# Reshaping a minibinder against FadM

A tyrosine stands out from a helix of FadM, an acyl-CoA thioesterase from Pseudoteredinibacter, offering an aromatic ring and a hydroxyl beside the edge of a β-sheet. Our 64-residue minibinder is modelled against this site.

Target sequence: MESTIPVGKDDVNLAGHVDNVVLYRWFNEQRLELFDTVSQRRGKAFVPPYVKTELQFKREVFDHEAVKIELELTHTGNRSFQLYQVLRQDGDICATCETVAVNFCTETQEVIALDESLKALLAELL

Starting binder: DQRELEERIFEILEKEYHDEVASIFIYYMPDGSTIIILKDADDFTLTFIVLSKEGEVTVERFTK

Predicted structure:
């Protein structure tokens, strides 16, 4: 799954780069887009709670070019999964975000196994 | 809910971010609290933040 985000003058600080807190928001918004799509496709809410999020900042992001964020499913456990996002500008990696989440069923209030239909849907979208 | 929690985390990060921050670690604890750790490029902890389940924020800042 890939998102392209235009970078405008309102996104940068006085030094001319995007503050890393804005990159955190863009990573979060892309994950929400994925979850909303899964929810729509299966007709049932998908709102996985997070266990951890880790961000690394490698290069400054400027307003001369849009950024691209690629989102991958890098690991599946029995009841958990890992997402990995890479933010690029001009082909350069500027930031990364790792997110670990669990499959929480709101109907039963339990963390449940990733079934094959959910895994197949995630593989299709990612 | 997770969306509201992420917005609260963003507000905290807006206050605490500075240019020395090279990484952010966020741990979502089973008791409903959230731990946020800001580190520099040398893996030194700059800031340690606890957001309680009730919404209270504590911040500890370190200098080298």
């Amino acid at each position: 799954m890939e998102s392209t985000i235009p970078v405008g003058k309102d996104d940068v600080n006085l030094a001319g780069h995007v503050d890393n807190v804005v990159l955190y928001r863009w990573f979060n918004e892309q994950r929400l887009e994925l979850f909303d799509t899964v929810s729509q496709r299966r007709g049932k809410a998908f709102v996985p709670p997070y266990v951890k999020t880790e961000l690394q900042f490698k290069r400054e992001v400027f307003d001369h070019e849009a950024v691209k964020i690629e989102l991958e499913l890098t690991h599946t456990g029995n009841r958990s999964f890992q997402l990995y996002q890479v933010l690029r500008q001009d082909g350069d990696i500027c930031a990364t975000c790792e997110t670990v989440a669990v499959n929480f069923c709101t109907e039963t209030q339990e963390v449940i196994a990733l079934d094959e239909s959910l895994k197949a849907l995630l593989a299709e979208l990612l | 809910d997770q969306r509201e929690l992420e917005e609260r985390i963003f507000e905290i990060l807006e206050k605490e971010y500075h240019d020395e921050v090279a990484s952010i670690f966020i741990y979502y604890m089973p008791d409903g609290s959230t731990i946020i750790i800001l580190k520099d490029a040398d893996d030194f902890t700059l800031t340690f933040i606890v957001l309680s389940k009730e919404g209270e924020v504590t911040v500890e800042r370190f200098t080298k």

All structures and binding outcomes here are computed predictions, with nothing measured in the laboratory.

The binder's first helix lies across that tyrosine, target Y24, while its first strand pairs with the target strand running from V51 to F57. Each variant is built from and compared with the reference, meaning the best design so far. Residues belong to the binder unless marked as the target's.

## 1. L13->D

With L13->D, the binder may well bind less avidly, according to the prediction. Leucine in the first helix rests against target V21 and Y24, whereas aspartate only grazes target N20. A short, charged side chain probably suits this nonpolar patch poorly, and the starting design remains the reference.

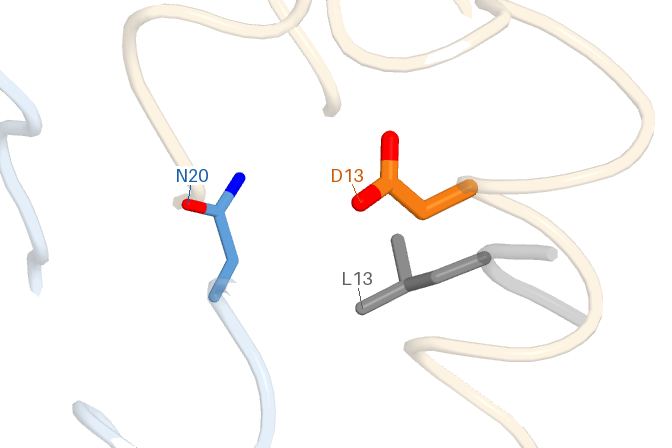
L13->D near target N20, with the old binder laid onto the new pose, the old side chain gray, the new one orange and the target blue. Each close-up shows one of several predicted models, with close polar atoms joined by dashes; the text counts only contacts that most of the models share.

## 2. I26->Q and Y27->E

With I26->Q and Y27->E, this binder is predicted to grip the target worse. In the first strand, glutamine trades packing against target Y24 and T53 for hydrogen bonds, while glutamate hardly reaches target K52, where tyrosine lay. The polar contacts seem not to repay the lost packing.

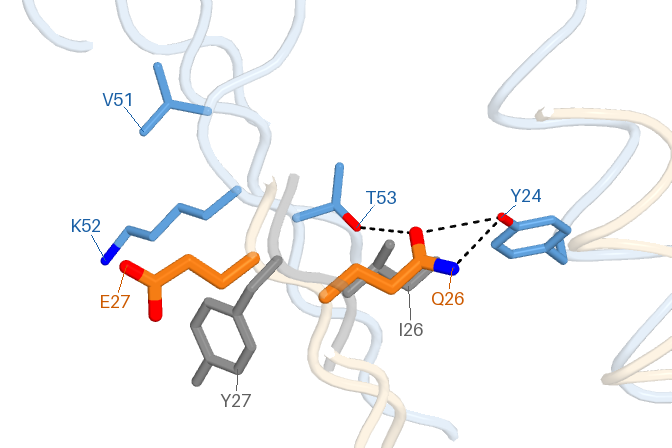
I26->Q and Y27->E with target Y24, V51, K52 and T53.

## 3. E6->P and I26->Y

The binder with E6->P and I26->Y is expected to underperform the reference badly, and it cannot be placed reliably. Proline removes the side chain that hydrogen-bonds to target Y24 and may distort the helix. Tyrosine may also crowd the space beside target Y24 and T53.

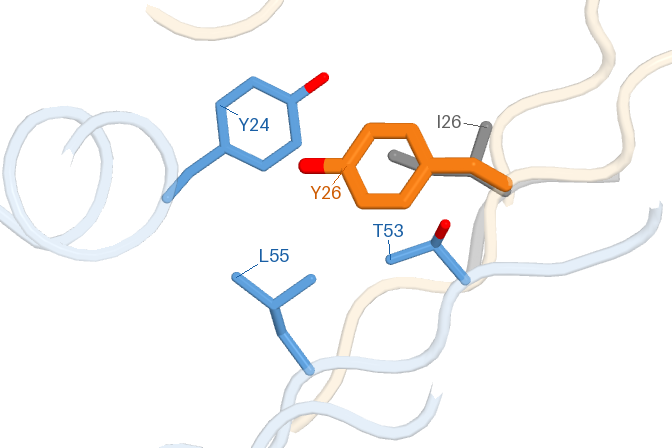
I26->Y with target Y24, T53 and L55.

## 4. F10->E and L13->P

Relative to the reference, F10->E with L13->P greatly weakens the predicted association. Glutamate keeps phenylalanine's contacts with target V21, Y24 and R25, adding a salt bridge to the arginine. Proline gives up leucine's packing and tends to break helices, making it the likelier cause.

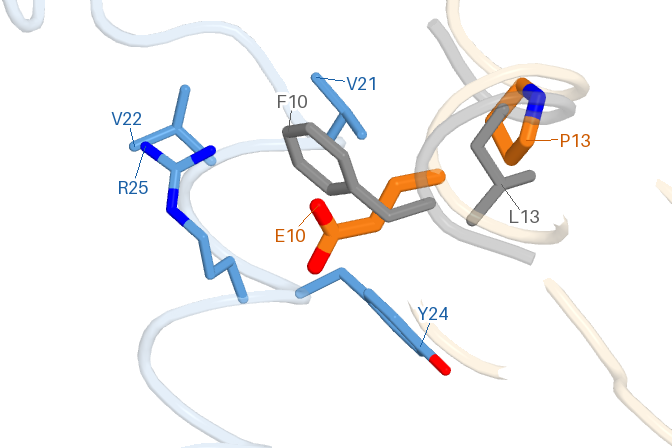
F10->E and L13->P with target V21, V22, Y24 and R25.

## 5. I24->T

With I24->T, the binder is predicted to bind far less avidly, and no trustworthy pose emerges. In the reference, this strand isoleucine lies against target L55 and F57. Threonine is similarly branched, so its hydroxyl is the suspect among these hydrophobic neighbours.

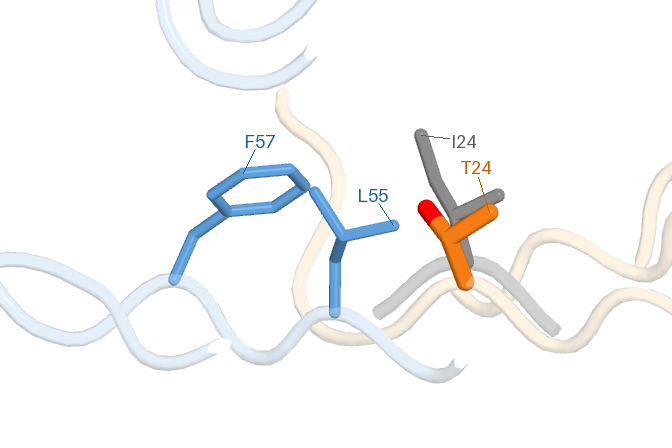
I24->T with target L55 and F57, the variant laid onto the earlier pose.

## 6. I26->V

With I26->V, the modelled grip is about the same. Valine keeps the backbone hydrogen bond to target T53 but loses the packing on target Y24 and T53, and binder Y28 loses its bond to that threonine. Those contacts appear dispensable here, but a tie leaves the reference unchanged.

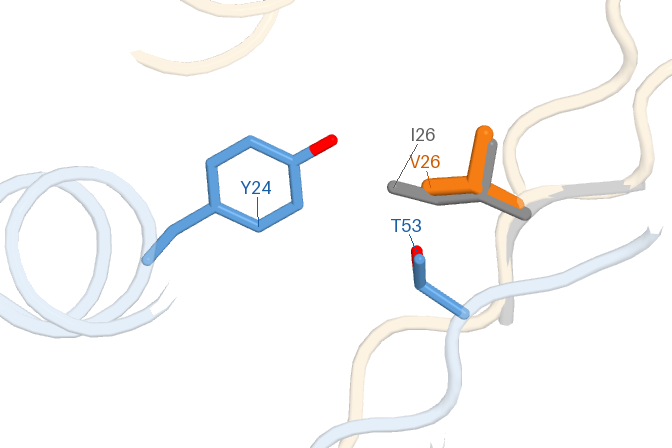
I26->V with target Y24 and T53.

## 7. L13->D, Y17->F and Y28->R

The binder with L13->D, Y17->F and Y28->R falls far below the reference in predicted binding, with no dependable pose. L13->D is already unfavorable alone. In addition, phenylalanine lacks the hydroxyl for bonding to target N20, and arginine replaces a ring lying along target Y50, V51 and K52.

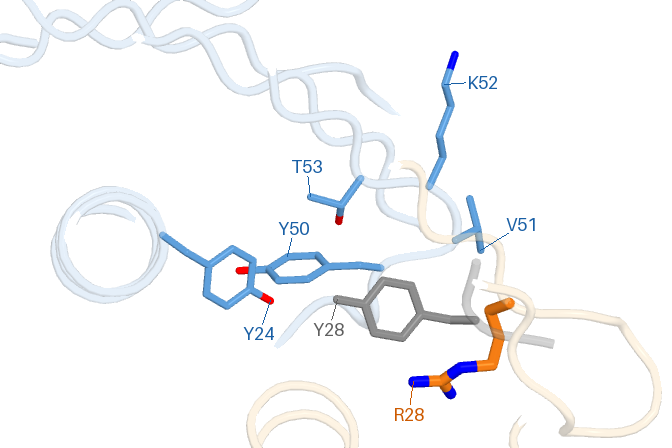
Y28->R with target Y24 and Y50 through T53.

## 8. I9->V and D19->P

Relative to the reference, I9->V with D19->P strengthens the computed association. Valine still touches target Y24 from the helix. Proline makes no lasting contact, but it removes a negative loop charge close to the target's own D19. Relief of that repulsion is plausible, though neither change is tested alone. Both enter the new reference.

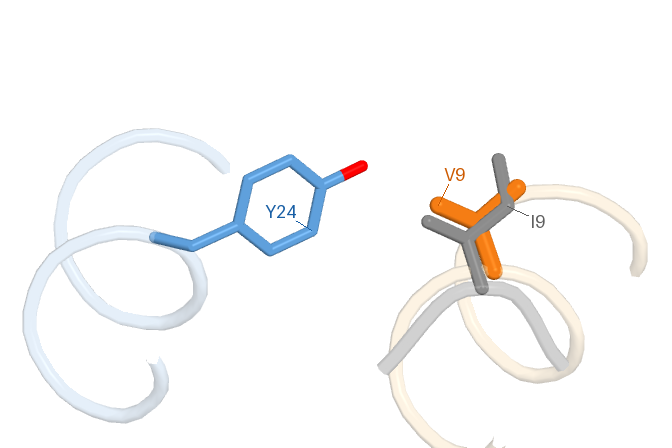
I9->V with target Y24.

## 9. L13->I and A22->S

With L13->I and A22->S, the binder is expected to bind much less avidly. Isoleucine keeps target Y24 and adds target V21, while serine preserves the backbone bond to target F57. Binder S23 loses its hydrogen bond to target Q56, but the contacts hardly explain so large a drop.

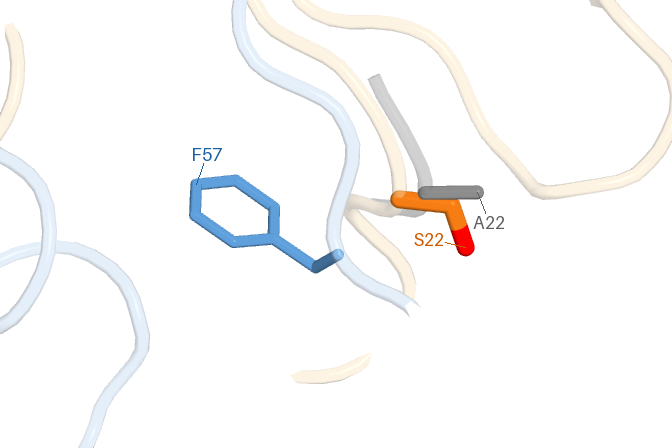
A22->S with target F57.

## 10. Q2->W and A22->V

With Q2->W and A22->V, this binder has a poorer predicted grip. At the start of the helix, tryptophan still meets target P49 and Y50 but lacks glutamine's hydrogen bond to the latter's backbone. Valine maintains the strand pairing, although S23 again loses its bond to target Q56.

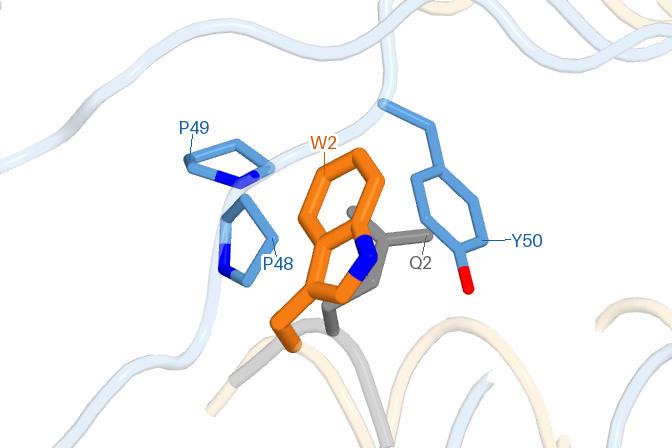
Q2->W with target P48, P49 and Y50.

## 11. A22->V

The binder with A22->V alone is predicted to underperform the reference by a wide margin. The backbone bond to target F57 survives and Q2 merely slips off target P49, so the cause is unclear. The previous variant's milder loss suggests that Q2->W partly offsets this valine.

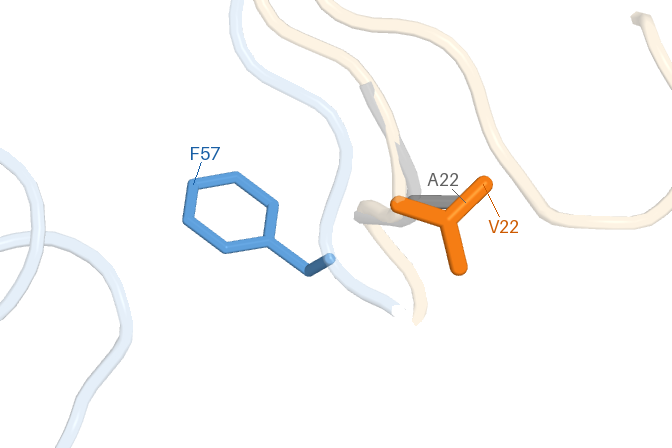
A22->V with target F57.

## 12. R3->E and Y28->F

Relative to the reference, R3->E with Y28->F sharply weakens the modelled association. Arginine in the helix leans on target L32 and forms a salt bridge with target D36, whereas glutamate finds no stable partner. Phenylalanine retains tyrosine's contacts, so suspicion falls on the charge reversal.

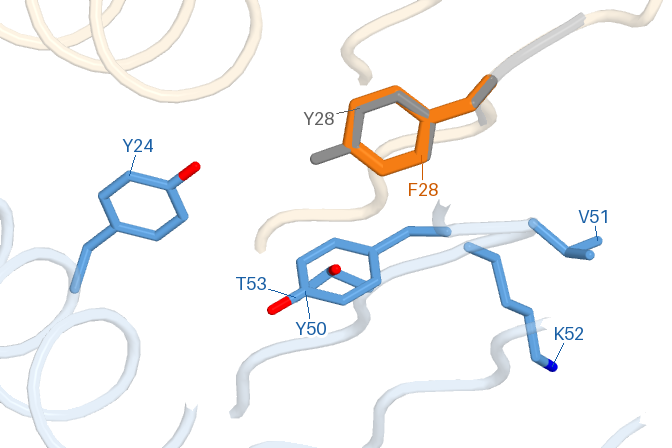
Y28->F with target Y24 and Y50 through T53.

## 13. F10->E and I24->V

With F10->E and I24->V, the prediction is that the binder may well bind much as before. Glutamate gives up target V21 but gains a salt bridge to target R25. Valine still fits against target L55 and F57, supporting the idea that threonine's problem is polarity. Neither change is kept.

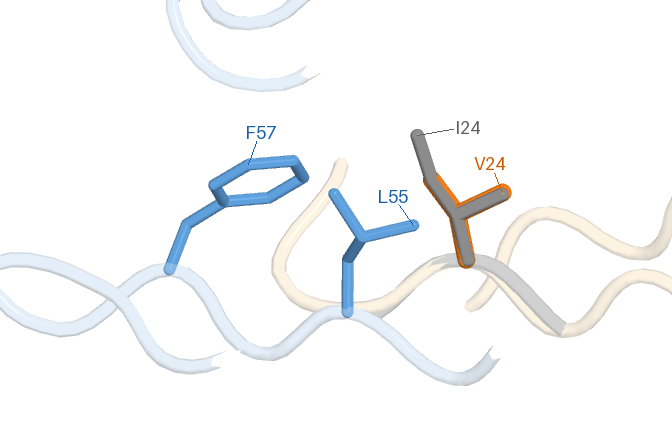
I24->V with target L55 and F57.

## 14. E6->V, F10->E and Y28->I

With E6->V, F10->E and Y28->I, this binder is computed to grip worse. The salt bridge to target R25 returns, but V6 loses target Y24 and Y50, and I28 no longer reaches target K52. Elsewhere, R3 leaves target L32 and Y17 leaves target N20. These scattered losses probably outweigh the charge pair.

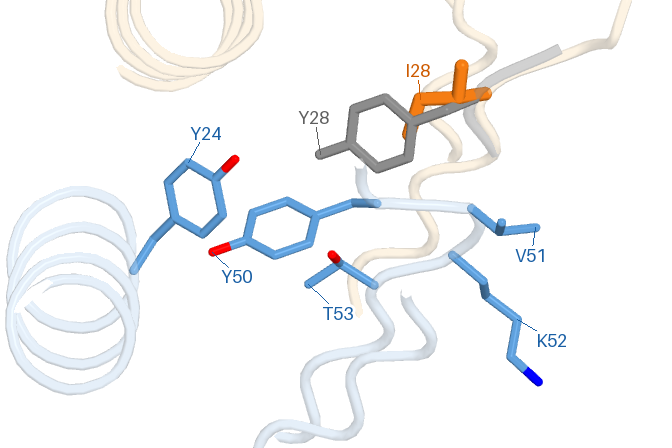
Y28->I with target Y24 and Y50 through T53.

## 15. V9->M

The binder with V9->M trails the reference in predicted binding. Methionine touches target Y24 as valine does, while Q2 loses target P49. A long, flexible side chain may cost more to hold in place without reaching any new partner.

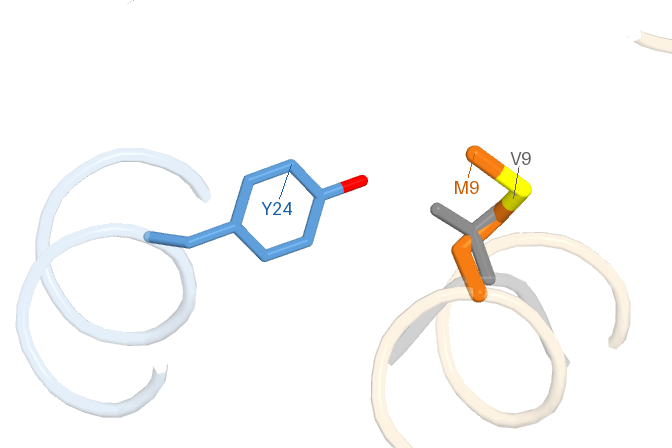
V9->M with target Y24.

## 16. Y17->N

Relative to the reference, Y17->N strengthens the predicted association. This loop residue exchanges its packing and hydrogen bond at target N20 for contact with target V21, which L13 now also reaches. The smaller side chain may let the loop settle better, even though F10 loses target Y24 and S23 its bond to target Q56. This variant becomes the reference.

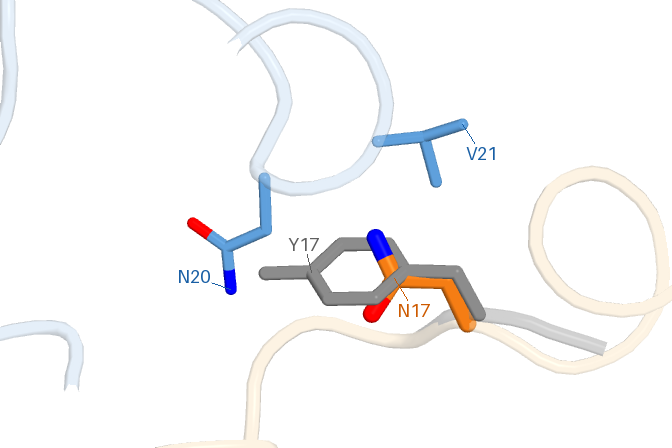
Y17->N with target N20 and V21.

## 17. E6->D, N17->S and A22->Q

With E6->D, N17->S and A22->Q, the binder is expected to bind about as avidly as before. The shorter aspartate only brushes target Y24, N28 and Y50, while serine swaps target V21 for a hydrogen bond to target N20. Glutamine keeps the backbone bond to target F57, arguing against a simple size limit at position 22. Restored contacts from F10 and S23 may balance the losses, and the reference stands.

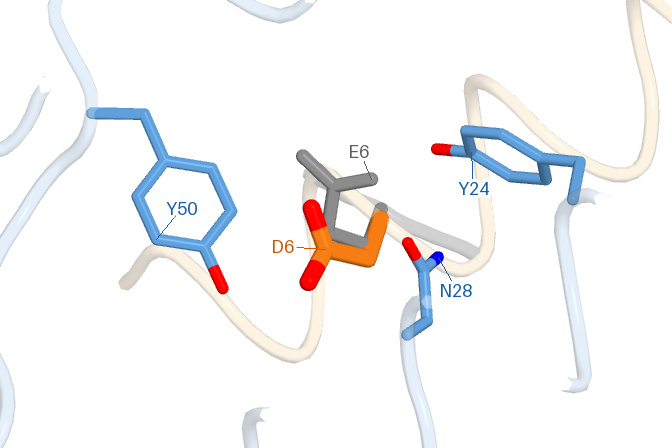
E6->D with target Y24, N28 and Y50.

## 18. F25->H, T47->V and F48->K

With F25->H, T47->V and F48->K, this binder is predicted to grip better. Histidine keeps phenylalanine's packing on target E54 and adds a hydrogen bond, a natural match for a carboxylate. Positions 47 and 48, in the third strand, make no persistent target contact but could contribute through the fold. E14 replaces L13 and N17 against target V21, and the binder's own V21 meets target F57. All three changes are carried forward.

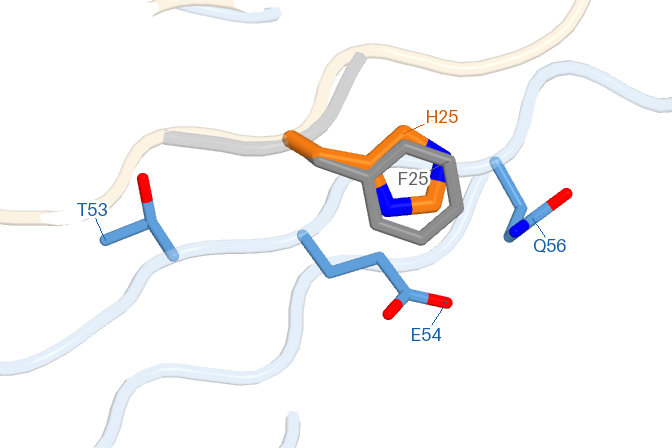
F25->H with target T53, E54 and Q56.

## 19. L13->Q and S23->P

The binder with L13->Q and S23->P is predicted to fall far short of the reference, and its placement is uncertain. Glutamine puts a polar group where leucine meets target Y24. Proline replaces the serine beside target Q56 and may bend the pairing strand. The reference is retained.

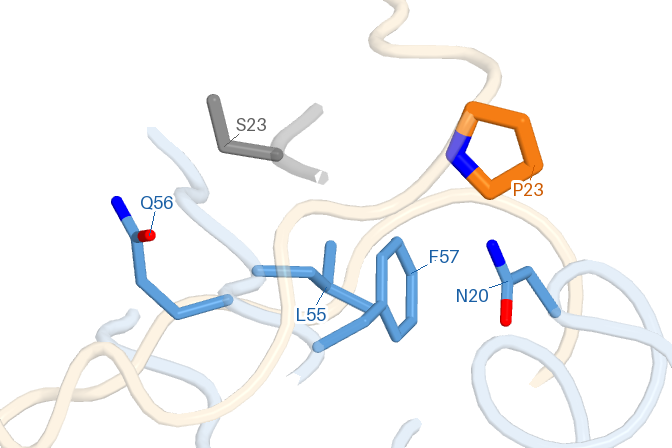
S23->P with target N20, L55, Q56 and F57, the variant laid onto the earlier pose.

## What FadM wants from a binder

The best design is variant 18, which carries I9->V, Y17->N, D19->P, F25->H, T47->V and F48->K. It is predicted to bind far better than the start, through a confidently modelled interface.

Final binder: DQRELEERVFEILEKENHPEVASIHIYYMPDGSTIIILKDADDFTLVKIVLSKEGEVTVERFTK

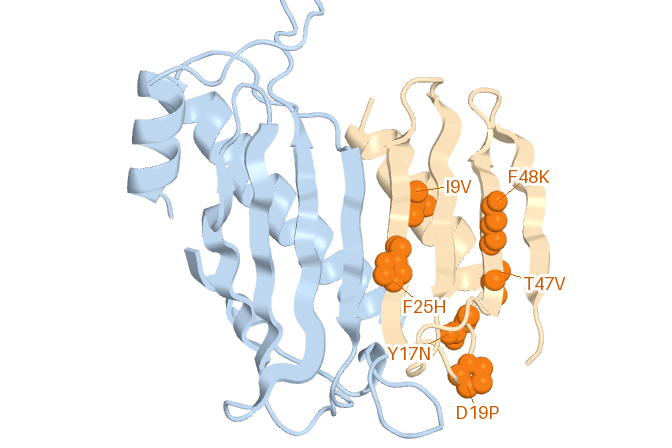
The final complex, with the target pale blue, the binder pale orange and side chains that differ from the start as orange spheres.

The predictions favor a strand whose positions 22, 24, 26 and 28 pair with the backbone of target F57, L55, T53 and V51. Isoleucine or valine suits 24 and 26, and alanine is the safest choice at 22. The best design also offers histidine at 25 to target E54, and tyrosines at 27 and 28 to target K52 and its neighbours.

On the helix, they favor a compact hydrophobic residue at 9 and leucine at 13 against target Y24, with E6 bonding to that tyrosine and arginine retained at 3. Position 10 can hold phenylalanine or, in at least one combination, a glutamate facing target R25. In the loop, asparagine is preferred to tyrosine at 17, and an uncharged residue appears helpful at 19.

The predictions argue against aspartate at 13, threonine at 24, valine at 22 and methionine at 9. Less certainly, because these changes come only in combinations, they also discourage a negative charge at 3 and proline within the helix or the pairing strand.